Interviewer: The target is a bacterial 3-hydroxyacyl-CoA dehydrogenase family protein: MGIKTVSVIGAGQMGQGIAQVFATAGFNVLLNDQNAAALVHGLVSIEQNLRRSEDKGQLDEPKELILGRIVSDEDINKVRNSDVIIEAIAEDEDLKYALLQQLDHICPPHTIFASNTSSISITRLASKTTRPHQVIGLHFMNPVPKMELVEVISGMHTTERTSETIIQLIKDLGKTAVKSADKP

The starting minibinder is: MKKLSKEEYLRNKFNRQVHKLLAKAAAKGMTEEEAVKIYKKIKEQASYYRKRGDYDGLFDYVDSLVD

Here is the predicted structure of the unmutated complex.
Amino acid sequence: MGIKTVSVIGAGQMGQGIAQVFATAGFNVLLNDQNAAALVHGLVSIEQNLRRSEDKGQLDEPKELILGRIVSDEDINKVRNSDVIIEAIAEDEDLKYALLQQLDHICPPHTIFASNTSSISITRLASKTTRPHQVIGLHFMNPVPKMELVEVISGMHTTERTSETIIQLIKDLGKTAVKSADKP
Amino acid sequence: MKKLSKEEYLRNKFNRQVHKLLAKAAAKGMTEEEAVKIYKKIKEQASYYRKRGDYDGLFDYVDSLVD
């Protein structure tokens, strides 16, 4: 399992938390949002959360090392080198379709696309790509740093290799994977 | 456990300085608009210094913004 780089699309509350937990676990993280204000706010929020955790003695290393793993960029093309992309933008079906189509064009064949959706069919999202075997649901709970459970949702074409990779990724975060059925 | 490559080390060092700058800006009560301008300027200047391989210049530039 050679996952080293994770990109998070969407710098809202969920995306911030997802970026934080991956960086805390040692992954290189790119936090992407087309809105620079969202990126700045997200980066500040992550630092504040990590500082509070550090003050409580809850970090295994200095917060600066964790923060050093997080880069931000408005340019979506920068995600092309990711092993896994986690989409956490607004819960809007058409926006997610357009994003996945764009990512499919940008990224090499090995990249796994994960969606943080709670309500949209993974099968339908995957159908907008040429890589439906590597599209999967990865639904984190808010607040992401504190919640142990992460739902894994396989679409109709999601392969076992993809789901096993994502389940191991969740374990590397110190979290517990729960398989859930895809939405109709 | 694994040693960072020179490129990873420099990238992580730059990222730490950016986070430190933004944390200081927030602590001093800088407005979101002002923080966004500084963020964008840093991204622009980072491109300039990286194209020239001048990481010392890049770090000096970011440090000048922290004070």

Designer: All structures and outcomes here come from computer prediction, with nothing measured at the bench.

Interviewer: What does R11I/N15R/L22K do to the binder?

Designer: Predicted affinity decreases sharply. In the starting design, our template, these first-helix residues all contact the target: R11 hydrogen-bonds to N28, N15 to the G68 backbone, and L22 rests on L43. Isoleucine cannot keep R11's bond, and lysine brings charge to a hydrophobic contact, but the mutant has no reliable docking to separate the effects.

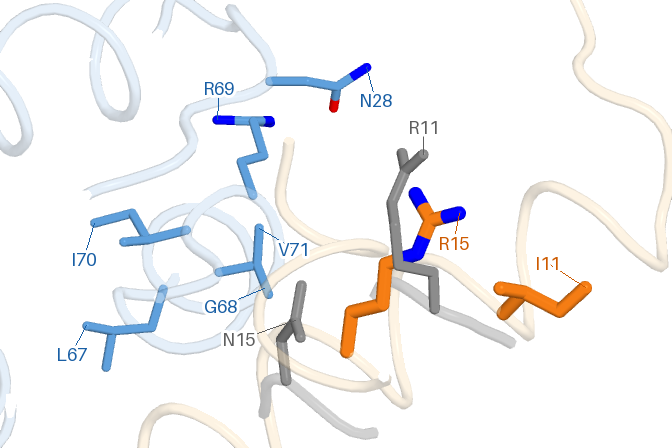
N15R and R11I overlaid on the template's pose near target N28, G68 and V71, with old side chains gray, new ones orange and target residues blue. Dashes in these pictures mark polar contacts in a single prediction; a bond that most other predictions lack is treated as absent in the text.

Interviewer: What about L22Q/Y39F/K43S?

Designer: It underperforms badly in silico, and its placement is uncertain. Position 22 turns polar, while the second helix gives up Y39's hydroxyl, which bonded to target S72, and K43's salt bridge to target D73. Any of these could contribute.

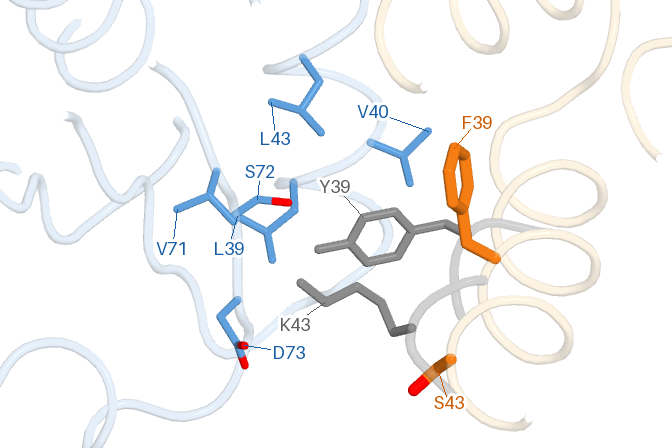
Y39F and K43S overlaid on the template's pose near target V40, S72 and D73.

Interviewer: And A26E/K40Y/K43R?

Designer: That is predicted to weaken binding greatly. Binder A26 only grazed target V44, and K40 just brushed target A36 and E74. Arginine retains the charge that paired K43 with D73, so the old contacts offer no clear explanation, and no dependable new ones emerge.

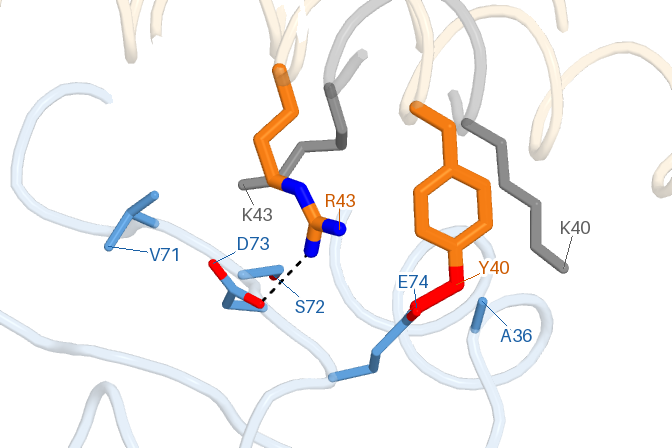
K43R and K40Y beside target A36, S72, D73 and E74.

Interviewer: How does N15D/H19V/A23L fare?

Designer: It is expected to reduce affinity severely, with no settled pose. Binder H19 lay against target L43, L67 and I70 and bonded to the backbone of the latter two. Valine is shorter and nonpolar, aspartate lacks N15's hydrogen-bond donor, and leucine adds bulk where A23 met target E47. The blame cannot be apportioned.

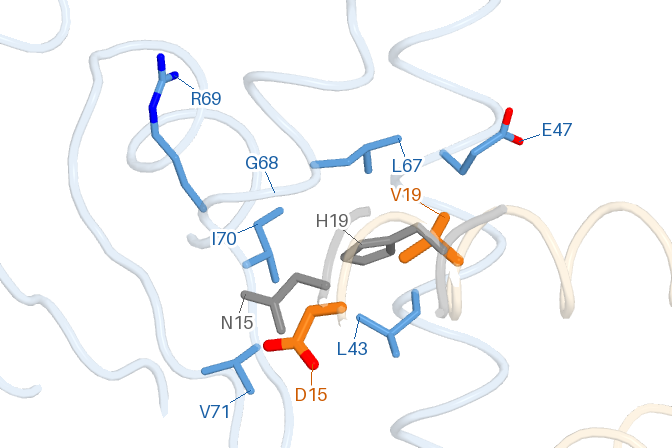
N15D and H19V overlaid on the template's pose near target L43, L67, G68 and I70.

Interviewer: What happens with Y39M alone?

Designer: Predicted affinity increases, and this becomes the template. Tyrosine sat on target V40 and bonded to S72, whereas methionine merely skims V40. Elsewhere, binder E32 gains a hydrogen bond to target H41 and A26 settles on V44, though N15 leaves V71. The slimmer, flexible side chain may let the helices seat differently.

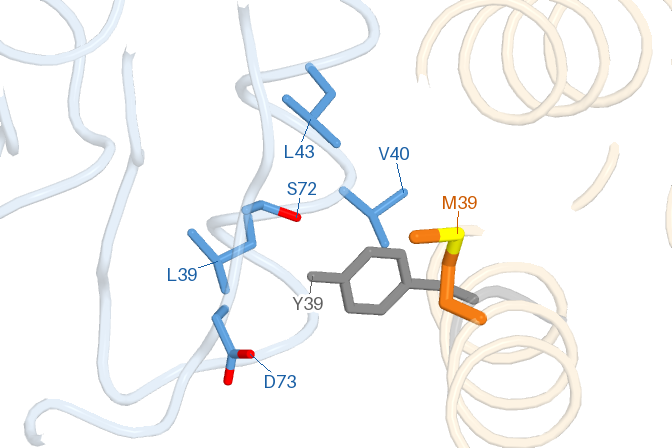
Y39M beside target V40, L43, S72 and D73.

Interviewer: From there, N15H/H19F/E32S?

Designer: The mutant strongly underperforms the template in silico and lacks a trustworthy pose. It alters N15 and H19, which bonded to the target backbone, and shortens E32, which reached H41. Changing these polar links together may be too much, but no single swap is implicated.

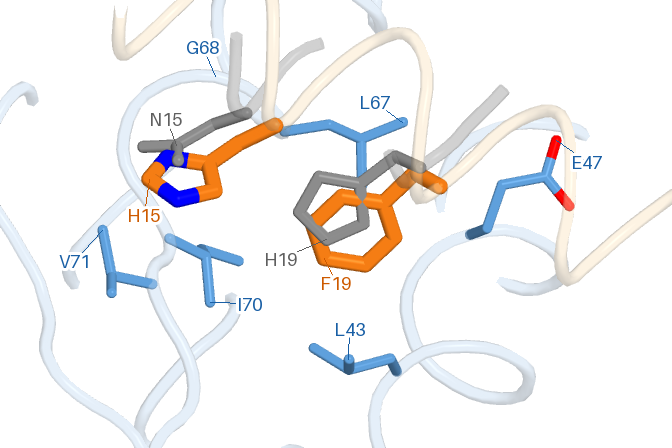
H19F and N15H near target L43, L67, G68 and I70.

Interviewer: What of E8M/L22M/V36L?

Designer: Predicted affinity falls steeply, and the docking is unresolved. Binder E8 hardly reached target N28, L22 met L43, and V36 fitted against target A36 and A37. The latter swaps stay hydrophobic, so shape may be the problem.

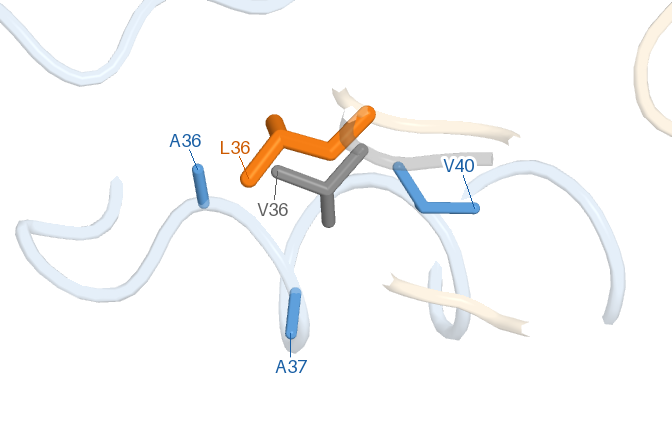
Binder V36L facing target A36, A37 and V40.

Interviewer: And K2R/E32P/K43M?

Designer: This is predicted to weaken binding substantially. Proline lies against target A37 instead of bonding to H41, and methionine loses the D73 salt bridge with no lasting replacement. R2, in a loop previously off the interface, only brushes target K4 and N28. The lost polar pairings plausibly contribute.

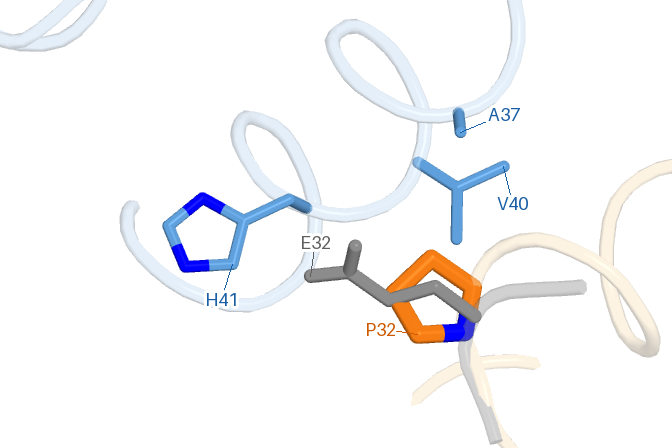
E32P beside target A37, V40 and H41.

Interviewer: What does V36A do by itself?

Designer: Predicted affinity is essentially unchanged, so the template stays. The alanine keeps contact with target A36 but lets go of A37. Binder E32 and E33 now touch A37, and E32 also meets V40, perhaps compensating.

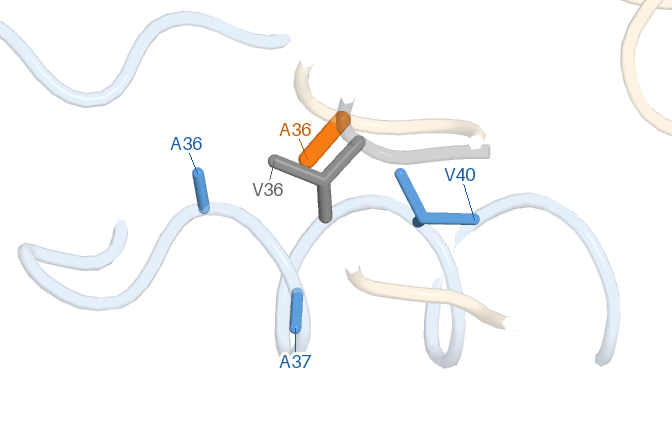
Binder V36A facing target A36, A37 and V40.

Interviewer: And H19A?

Designer: It is expected to reduce affinity drastically, and no credible pose remains. A methyl group can neither make histidine's backbone bonds nor cover target L43 and L67 as the ring did. This lone swap suggests that position 19 needs a substantial side chain.

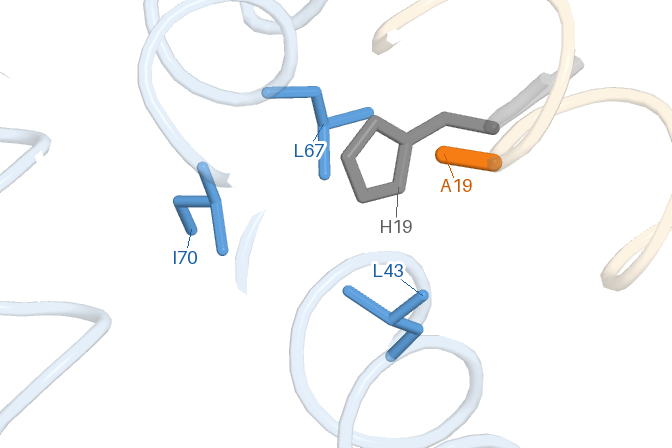
H19A beside target L43, L67 and I70.

Interviewer: How about E32N?

Designer: It performs about level with the template in silico and is not carried forward. Asparagine rests against target A37 and H41 without glutamate's hydrogen bond, so that bond and the charge both seem dispensable.

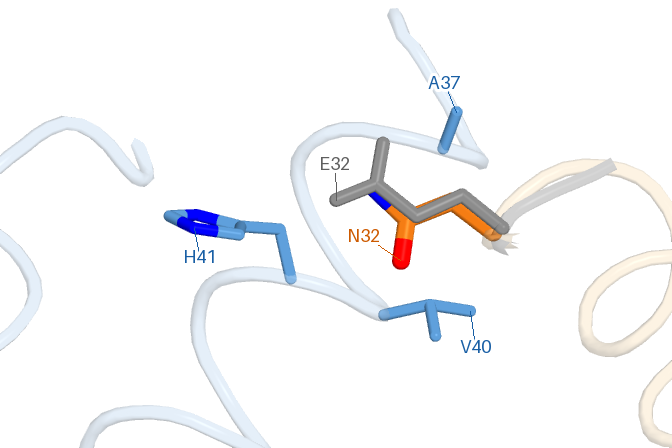
E32N beside target A37, V40 and H41.

Interviewer: What about V36M?

Designer: Predicted affinity decreases dramatically, with no convincing docking. Valine sat against target A36 and A37, small residues on a helix. Since alanine is tolerated and the leucine-containing mutant also fared poorly, I infer there is little room for a longer side chain.

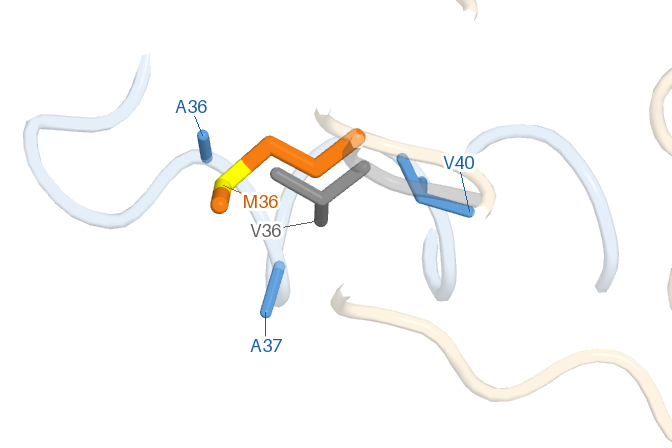
Binder V36M facing target A36, A37 and V40.

Interviewer: What does N12R/H19F/A35V give?

Designer: It outperforms the template in silico and replaces it. R12 keeps asparagine's contact with target G68 and adds a hydrogen bond to N28, despite lying near the positive R69. F19 gives up histidine's backbone bonds but spreads over target L43, E47, L67 and I70, a mostly hydrophobic patch suited to its ring. V35 touches V40, as alanine did. Binder N15 gains a bond to the I70 backbone, while A26 leaves V44.

Interviewer: Which swap deserves the credit?

Designer: None is isolated. H19F also appeared in the unfavorable N15H/H19F/E32S, so its value may depend on its companions, perhaps on keeping N15.

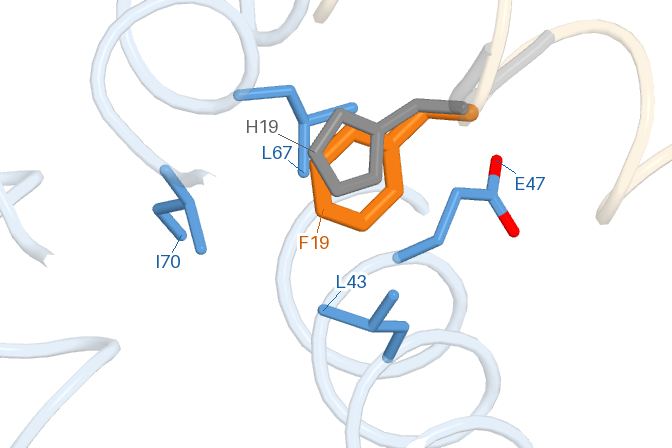
H19F beside target L43, E47, L67 and I70.

Interviewer: On that template, what about F19Y/L22M/V36F?

Designer: It is predicted to weaken binding markedly, leaving the pose in doubt. Tyrosine brings a hydroxyl to F19's largely nonpolar site, and methionine reshapes L22's contact with target L43 and V44. Phenylalanine at binder position 36 may cause crowding, though it isn't tested alone.

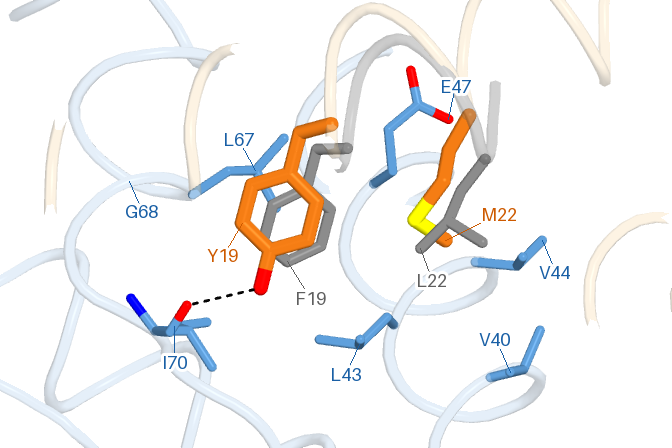
F19Y and L22M near target L43, V44, E47, L67 and I70.

Interviewer: And E8L/V36F/M39N?

Designer: It underperforms heavily in silico, without a reliable placement. Binder E8 and M39 made only glancing contact with target N28 and V40, respectively, whereas V36 nestled against target A36, A37 and V40. The bulky ring is again my suspect, though the other swaps may matter.

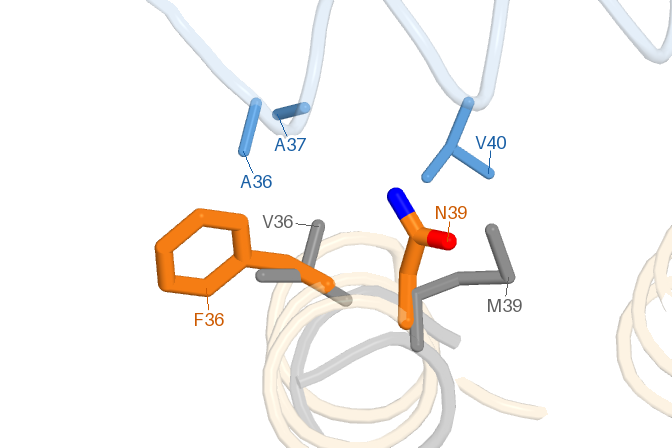
Binder V36F and M39N near target A36, A37 and V40.

Interviewer: Which design comes out best overall?

Designer: The one carrying N12R/H19F/A35V/Y39M, which far outperforms the start in silico and has a confidently modelled interface: MKKLSKEEYLRRKFNRQVFKLLAKAAAKGMTEEEVVKIMKKIKEQASYYRKRGDYDGLFDYVDSLVD

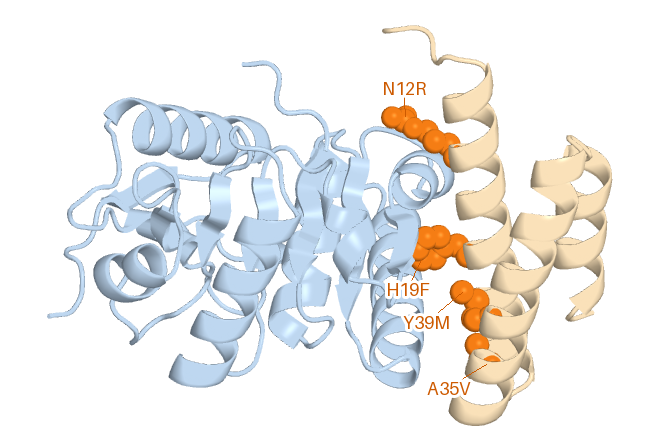
The whole final complex, with the target pale blue, the binder pale orange and side chains that differ from the start as orange spheres.

Interviewer: So what does this target want from a binder?

Designer: On the binder's first helix, the predictions favor a ring at 19 over target L43, L67 and I70, with leucine at 22 against L43 and V44. Polar contacts sit alongside: N15 bonds to the backbone of target G68 and I70, R12 reaches N28, and R16 lies against E64. Most of those choices were examined only in combination, and R16 never varied.

On the second helix, they favor compact hydrophobic residues at 35 and 36 against the target's A36, A37 and V40 patch, and methionine over tyrosine at 39. Position 32 accepts glutamate or asparagine beside target H41. K43 pairs with target D73 and seems worth keeping, although it was never changed alone. Above all, the predictions argue against stripping position 19 down to alanine or putting anything larger than valine at binder position 36.